# Fitting a minibinder to an echinoderm phospholipase A2

The surface covered by this binder combines short stretches of helix with several loops, one of them rich in glycine. It exposes tyrosines, a tryptophan and a few aliphatic side chains, interspersed with asparagines and backbone groups available for hydrogen bonding. It belongs to a phospholipase A2 from Echinozoa, and the binder is a largely helical protein of 75 residues.

Target sequence: MKMIILFLLVGSASFTSSLRARRSVIQFGQMIECVTPLSALTDYNGYGCWCGYGGTGTPLDGTDRCCKTHDECYNALKDSGTCSSWNQIYSESYSFSCYNCDTPSFAISCGSGTSCAVGLCQCDKTAAECFSGETFNSAYRNYNKNNC

Starting binder: MLFKSEEELVELMKEIIEKYGKDFLIIVFSPPGSKKNIIEFYKENGLEKLAEAFEKDPEEFVKEVKKAAKKYFNQ

Modelled complex:
Amino acid sequence: MKMIILFLLVGSASFTSSLRARRSVIQFGQMIECVTPLSALTDYNGYGCWCGYGGTGTPLDGTDRCCKTHDECYNALKDSGTCSSWNQIYSESYSFSCYNCDTPSFAISCGSGTSCAVGLCQCDKTAAECFSGETFNSAYRNYNKNNC
Amino acid sequence: MLFKSEEELVELMKEIIEKYGKDFLIIVFSPPGSKKNIIEFYKENGLEKLAEAFEKDPEEFVKEVKKAAKKYFNQ
């Protein structure tokens, strides 16, 4: 059991994720947690009308618009044929580095790879940066999407 | 309830972990995107029970999955 909880909990960390995770959605979560103090799974997944499962209605706020744009970014990769299937989109691993995590000077850099991997990394980077610039409204956490 | 019981859902989650790994379980229960795209992903992976449950009631699906994941897998 590898417990990495004690990454020193330092406010300024940098890391490179290039590997073998095989799972782009996990890499997206790593970006989000570098550039915001929030959790991808417990804060953003299920936020508003568009974050996580979603896709209807007017986005509730700026954070929700980040998610709508992210969904559209993935759709563009699929529609153009840059990524060939939804399994590829949710699972293809890409290479990226994060710098100065948990500070205003954060940076995300996408590495090289297949056109699908590079495209996925850019979609995810844009969304993570979008989240860092928007207010998180706790009333929209785990929002009932039937109200969308 | 979309699954026969909470225990049925937990057993399905364990089967997914055994067959595909724990990282895949995270992807299966938290993919971003529309209902249509997520259902297509499930079908591409042969996860027909998930596709049916999600199509029937996505809000209840998410509630049942989050409850089971938190209770049994500390997610």
């Amino acid at each position: 059991m590898k417990m990495i909880i004690l990454f020193l909990l330092v406010g300024s960390a940098s890391f490179t994720s290039s590997l073998r995770a095989r799972r782009s959605v996990i890499q997206f979560g790593q970006m989000i947690e570098c550039v915001t103090p929030l959790s991808a799974l417990t804060d953003y997944n299920g936020y508003g009308c568009w974050c996580g499962y979603g896709g209807t209605g007017t986005p509730l706020d700026g954070t929700d618009r980040c998610c709508k744009t992210h969904d559209e970014c993935y759709n563009a990769l699929k529609d153009s044929g840059t990524c060939s299937s939804w399994n590829q989109i949710y699972s293809e691993s890409y290479s990226f580095s994060c710098y100065n995590c948990d500070t205003p000077s954060f940076a995300i850099s996408c590495g090289s790879g297949t056109s699908c991997a590079v495209g996925l990394c850019q979609c995810d980077k844009t969304a993570a940066e979008c989240f860092s610039g928007e207010t998180f409204n706790s009333a929209y956490r785990n929002y009932n999407k039937n109200n969308c | 309830m979309l699954f026969k019981s909470e225990e049925e859902l937990v057993e399905l989650m364990k089967e997914i972990i055994e067959k595909y790994g724990k990282d895949f379980l995270i992807i299966v229960f938290s993919p971003p995107g529309s209902k249509k795209n997520i259902i297509e992903f499930y079908k591409e992976n042969g996860l027909e029970k998930l596709a049916e449950a999600f199509e029937k009631d996505p809000e209840e699906f998410v509630k049942e999955v989050k409850k089971a994941a938190k209770k049994y897998f500390n997610q």

The structures and binding effects here are model predictions, so experiments might tell a different story. Each design was made from, and compared with, the best one so far, called the template. Mutations always refer to the binder.

## 1. F24H+I38L

With F24H+I38L, predicted affinity was far lower. In the template, the binder's Phe24 lay against target Arg23, and Ile38, in the third helix, against target Tyr53. The variant could not be placed reliably on the target. Histidine is more polar than phenylalanine and leucine branches differently from isoleucine, so either could have disturbed the fit.

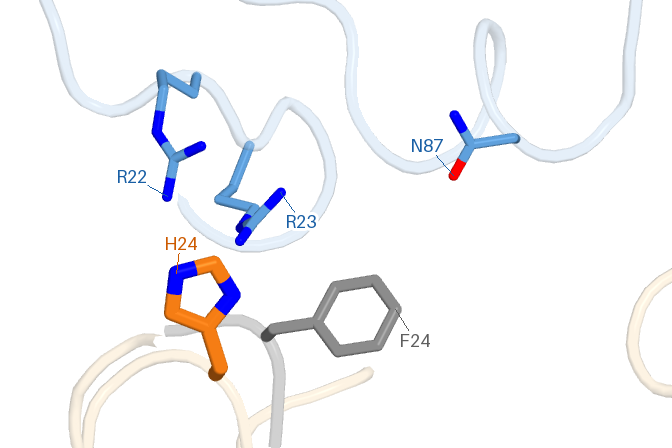
F24H laid onto the earlier pose near target Arg22, Arg23 and Asn87, with the old side chain gray, the new one orange and target residues blue. Dashes in these pictures mark polar contacts in a single prediction; the description keeps to bonds found in a majority of the models.

## 2. I27S+S30G

I27S+S30G made the modelled interface deteriorate. In the second helix, residue 27 moved from target Arg23 to Val25 and Ile26, while Gly30 only grazed target Asn45. The binder shifted, gaining a backbone hydrogen bond to Asn45 but losing its bond to Asn75 and some packing on Trp86. Reduced hydrophobic bulk or a looser helix could be responsible.

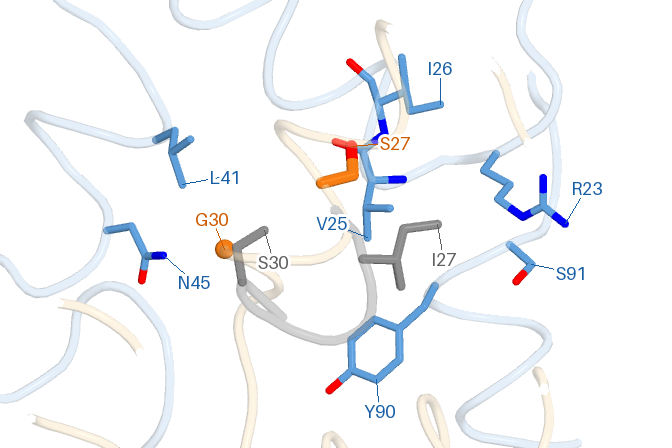
I27S+S30G, with target residues including Arg23, Val25, Ile26 and Asn45.

## 3. E40R

Predicted affinity was lower with E40R. Both glutamate and arginine rested against target Trp86 from the third helix, but the binder's position changed. Arginine can stack favorably on tryptophan, yet keeping that contact was not enough, and the contacts leave the decline unexplained.

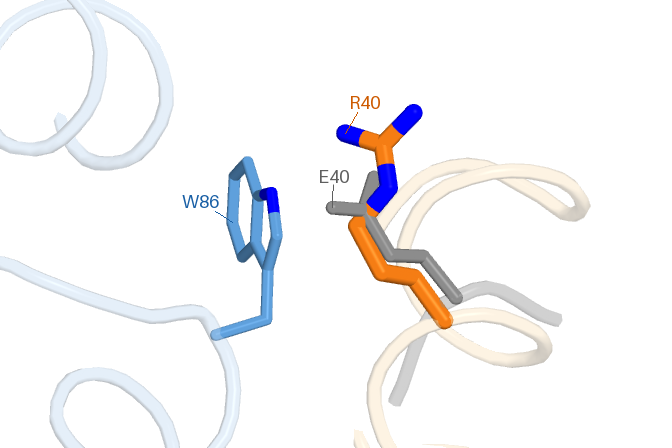
E40R beside target Trp86.

## 4. Q75F

The modelled interface deteriorated with Q75F. The binder's terminal glutamine had no lasting contact, whereas phenylalanine reached target Leu41, and new packing appeared on target Ile26, Tyr53 and Tyr74. However, binder Asn37 lost its hydrogen bond to Asn75, and Glu40 and Phe41 left Trp86. Those losses along the third helix probably outweighed the gains.

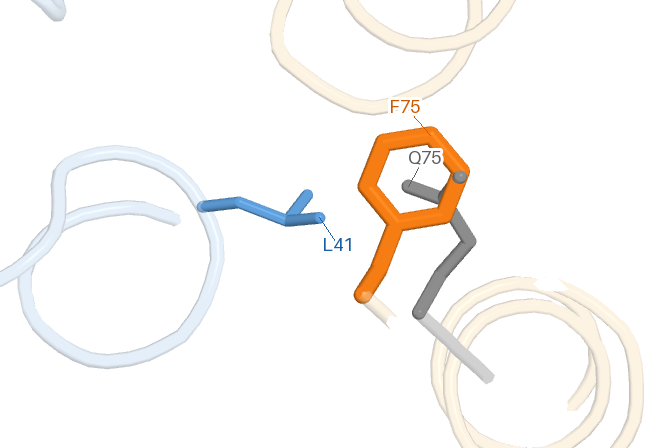
Q75F beside target Leu41.

## 5. I38V

I38V gave much lower predicted affinity. The binder's Ile38 had packed against target Tyr53, and with valine no dependable binding arrangement emerged. Valine is just one carbon smaller. Together with the earlier leucine variant, which carried a second mutation, this suggests that the site depends on isoleucine's particular length and branching.

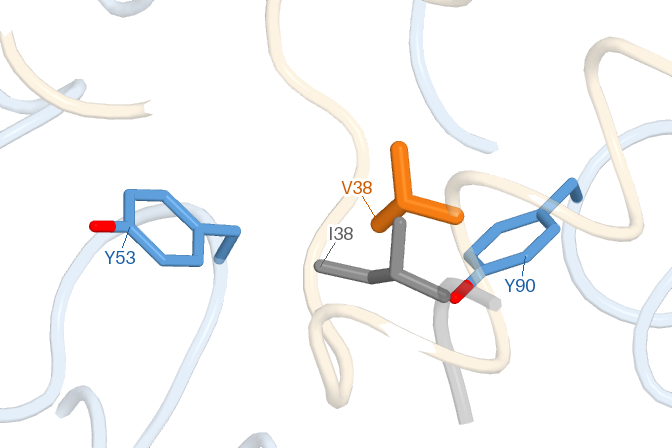
I38V with target Tyr53 and Tyr90.

## 6. S34T

With S34T, the modelled interface improved. The binder's Ser34, in the loop before the third helix, had brushed target Gly54, and threonine brushed Gly55 as well. Its extra methyl group may fit the glycine loop more closely or restrain the binder's own backbone, though such light contacts cannot settle the reason. This design became the template.

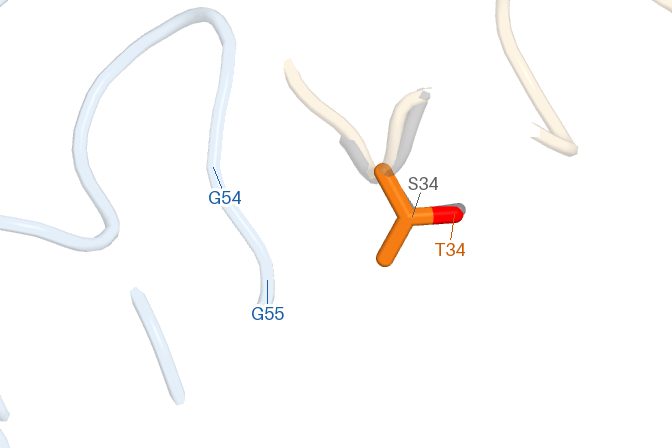
S34T beside target Gly54 and Gly55.

## 7. F54V

F54V lowered predicted affinity. From the fourth helix, the binder's Phe54 had leaned on target Tyr53, while valine made no persistent contact with the target. Two aromatic rings can share a broad packing surface, and losing that pairing is a likely cause.

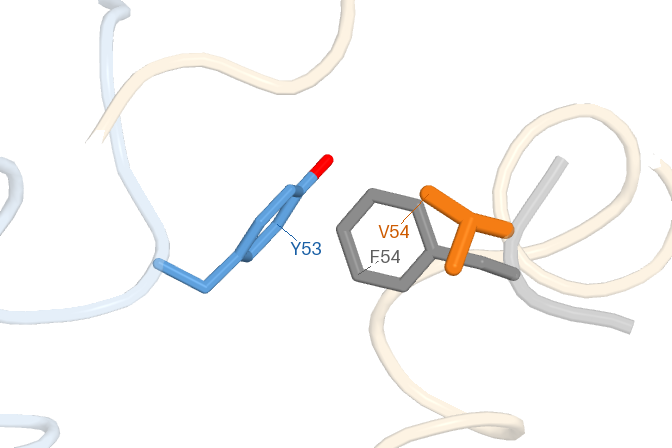
F54V near target Tyr53.

## 8. S30F+N37D

The modelled interface deteriorated sharply with S30F+N37D. Binder residue 30, previously skimming target Val25, Leu41 and Asn45, now skimmed only Asn45. Asp37 kept asparagine's hydrogen bond to target Asn75 and its packing on Trp86, but the binder shifted, adding contacts with Asp71 and Tyr53. Either the bulky ring or the new charge could have been costly.

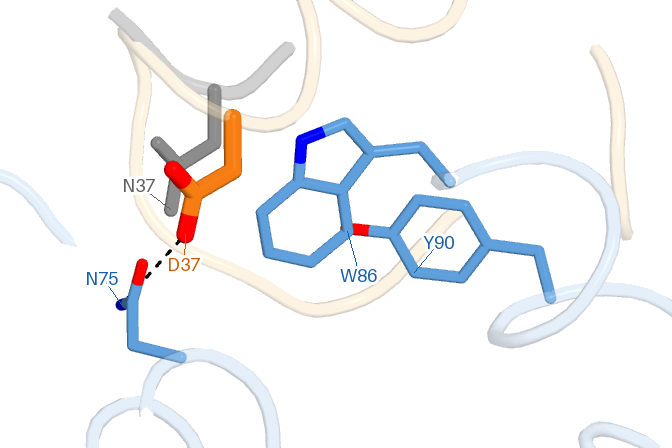
N37D with target Asn75, Trp86 and Tyr90.

## 9. K35I

K35I left predicted affinity essentially unchanged. At the start of the third helix, lysine had only grazed target Tyr53 and Gly54. Isoleucine packed on Tyr53 and formed a backbone hydrogen bond with Gly54. The added contacts brought no clear benefit, so the template kept its lysine.

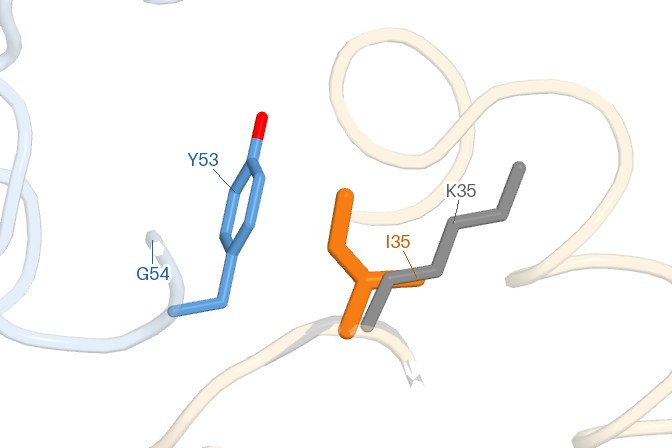
K35I beside target Tyr53 and Gly54.

## 10. F41T

Predicted affinity fell steeply with F41T. The binder's Phe41 had reached from the third helix to target Trp86, Asn87 and Tyr90, and the threonine variant had no reliable placement. A small polar side chain presumably could not replace a ring spanning two aromatic neighbors.

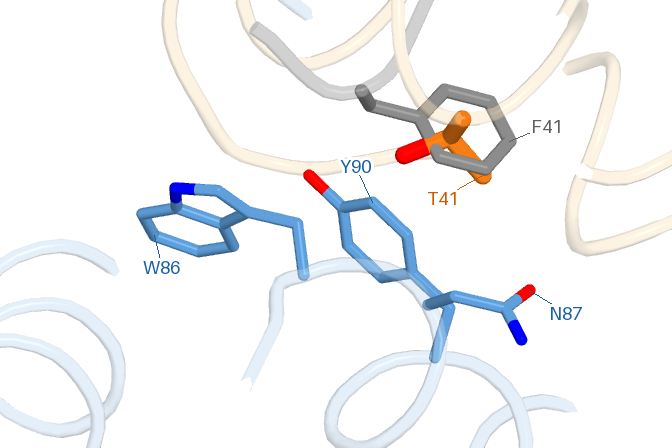
F41T with target Trp86, Asn87 and Tyr90.

## 11. F54Y

F54Y caused a large deterioration in the modelled interface. The packing of binder Phe54 on target Tyr53 gave way to an uncertain binding arrangement. Tyrosine adds only a hydroxyl group, so aromatic character alone was insufficient. There may be no room, or no hydrogen-bonding partner, for that oxygen.

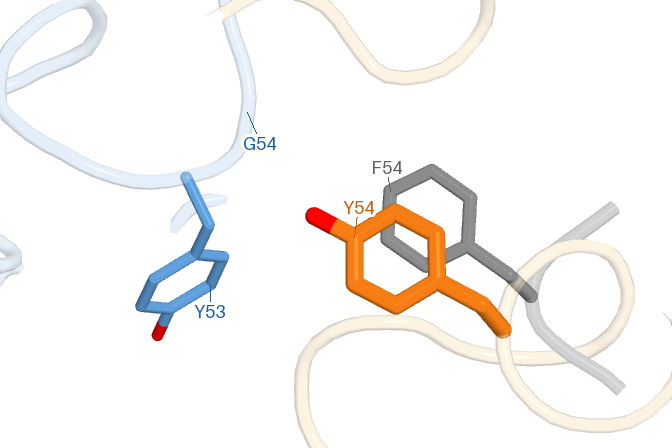
F54Y near target Tyr53 and Gly54.

## 12. I26Y

For I26Y, predicted affinity was much lower. The binder's Ile26, in the second helix, had touched the target's own Ile26, and the tyrosine variant found no convincing position. A large ring with a polar tip may be a poor match for this compact aliphatic contact.

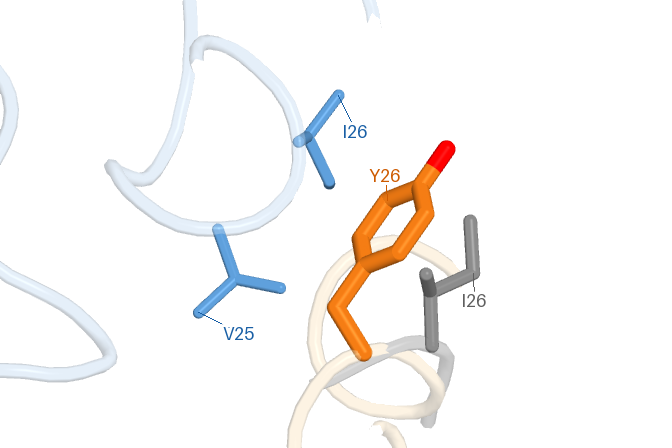
I26Y laid onto the earlier pose, near target Val25 and Ile26.

## 13. P31F

Under P31F, the modelled interface deteriorated. Pro31, in the binder's loop, had rested on target Tyr90. Phenylalanine instead packed on target Tyr53 and made a backbone hydrogen bond to it, while binder Ser30 gained a backbone hydrogen bond to Asn45. The ring may have been too large for the space beside Tyr90, and its new contacts did not compensate.

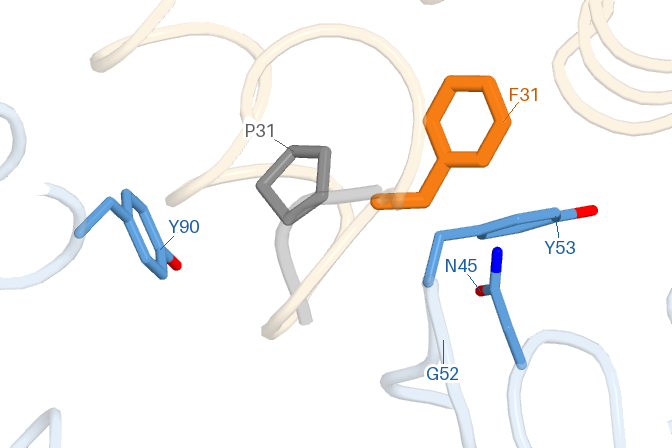
P31F with target Asn45, Gly52, Tyr53 and Tyr90.

## 14. I27L+P31L

I27L+P31L resulted in lower predicted affinity. Binder Leu27 kept the contact with target Arg23 and added Val25, while Leu31 remained against Tyr90. The contacts offer no clear explanation. Crowding at position 31 would agree with the phenylalanine result, but the two mutations cannot be separated here.

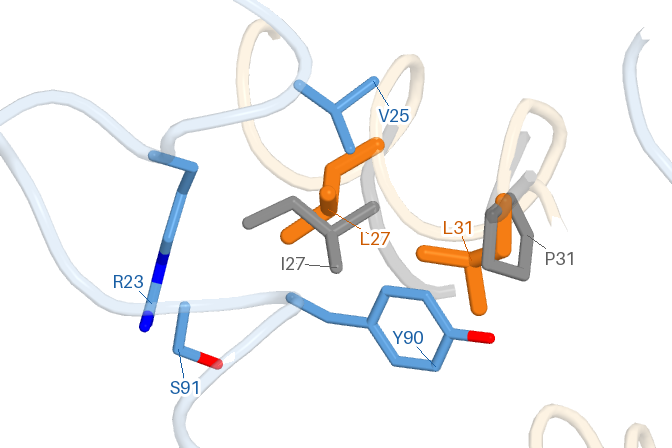
I27L+P31L with target Arg23, Val25, Tyr90 and Ser91.

## 15. F54L

With F54L, the modelled interface deteriorated severely. Where binder Phe54 had met target Tyr53, leucine left the whole arrangement in doubt. Valine, tyrosine and leucine had now all fallen short, suggesting a need for a flat, entirely nonpolar ring. The contacts do not reveal why leucine fared worse than valine.

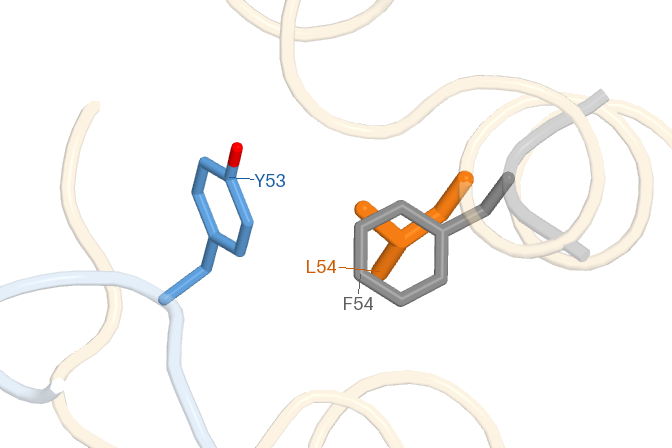
F54L near target Tyr53.

## 16. F41Q

F41Q lowered predicted affinity drastically. Without the binder's Phe41 against target Trp86, Asn87 and Tyr90, no trustworthy complex emerged. Glutamine reaches farther than threonine, but both are polar and lack a ring, which points to broad hydrophobic packing as this position's job.

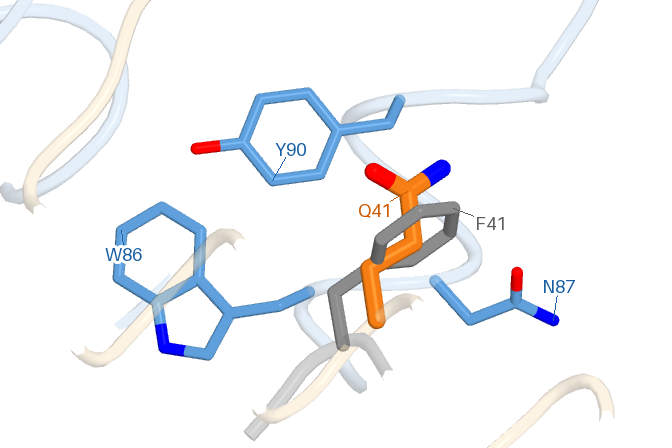
F41Q with target Trp86, Asn87 and Tyr90.

## 17. P32T+E59K

Predicted affinity was far lower for P32T+E59K. The binder's loop residue Pro32 had nestled against target Val25, His70 and Tyr90, with a backbone hydrogen bond to Tyr90. Glu59, in the fifth helix, had packed on target Lys145 and hydrogen bonded to its backbone. The variant's placement was unreliable, perhaps because the loop lost rigidity, because two lysines repelled, or both.

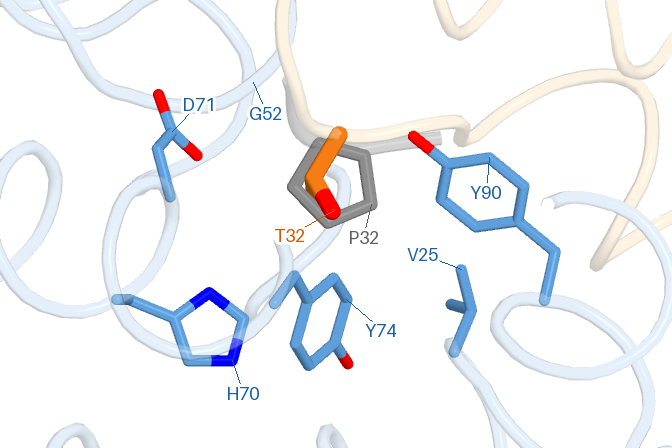
P32T with target residues including Val25, His70, Tyr74 and Tyr90.

## 18. P31A

P31A improved the modelled interface. Alanine preserved the binder loop's contact with target Tyr90, although binder Glu44 lost its packing on Ser85. Given the results with larger side chains, a methyl group may be enough here, and removing proline's ring may let the loop settle better. The mutation joined S34T in the template.

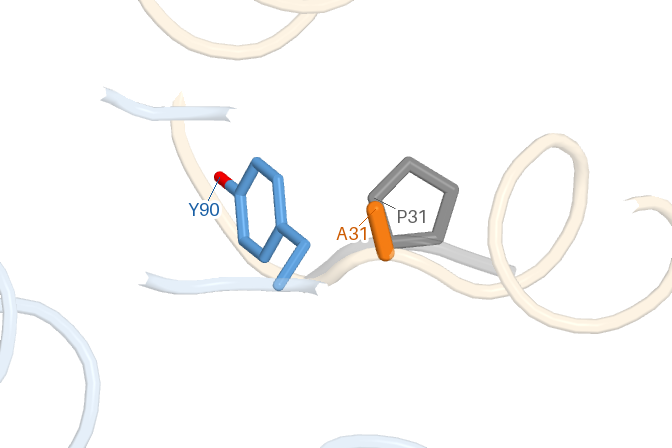
P31A beside target Tyr90.

## 19. I27V+Y72F

Predicted affinity was higher with I27V+Y72F. Binder Val27 touched the same target residues as isoleucine had in this template: Arg23, Val25, Ile26 and Tyr90. Residue 72, in the fifth helix, had no sustained target contact before or after. A closer fit at 27 or better internal packing at 72 is plausible, but the contacts establish neither. Both mutations were kept.

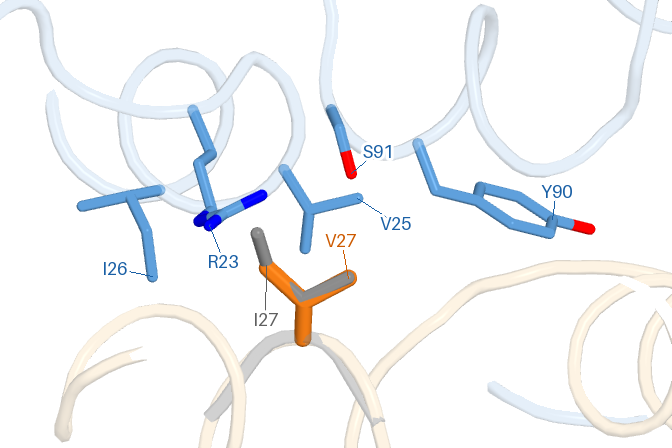
I27V with target Arg23, Val25, Ile26, Tyr90 and Ser91.

## What this target wants from a binder

The best design was the last, combining I27V+P31A+S34T+Y72F. Its predicted affinity was far higher than that of the starting binder, and its interface was modelled with confidence.

Final binder: MLFKSEEELVELMKEIIEKYGKDFLIVVFSAPGTKKNIIEFYKENGLEKLAEAFEKDPEEFVKEVKKAAKKFFNQ

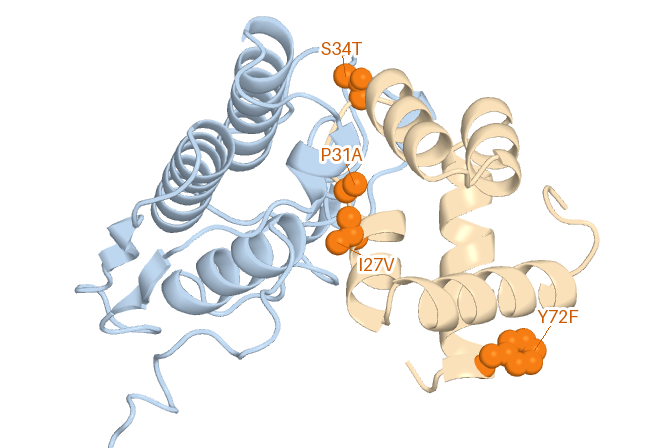
The final complex, with the target pale blue, the binder pale orange and side chains that differ from the start as orange spheres.

The predictions favor closely fitted nonpolar side chains around the target's exposed aromatics. Binder Phe41 spanned Trp86 and Tyr90, while Ile38 and Phe54 met Tyr53, supported by Pro58 and Val62. Even conservative changes at 38 and 54 were costly. On the second helix, compact aliphatic residues were favored, with Ile26 against target Ile26 and Leu41, and Val27 against Arg23, Val25, Ile26 and Tyr90.

In the binder's loop, the predictions favor small residues: alanine at 31 and threonine at 34, flanking Pro32 and Gly33, whose backbones hydrogen bonded to target Tyr90 and to Gly52 and Gly54, respectively. Polar contacts completed the interface. Binder Asp23 formed a salt bridge with target Arg22, Asn37 bonded to Asn75, Glu44 and Asn45 to Asn87, Glu59 to Tyr53 and Lys145, and Lys66 to Asn142. Their individual contributions were not isolated.

The predictions argue against bulky rings at binder positions 26 and 31, polar replacements at 41 and arginine at 40. They also discourage adding contacts at the expense of the third helix's hold on target Asn75 and Trp86.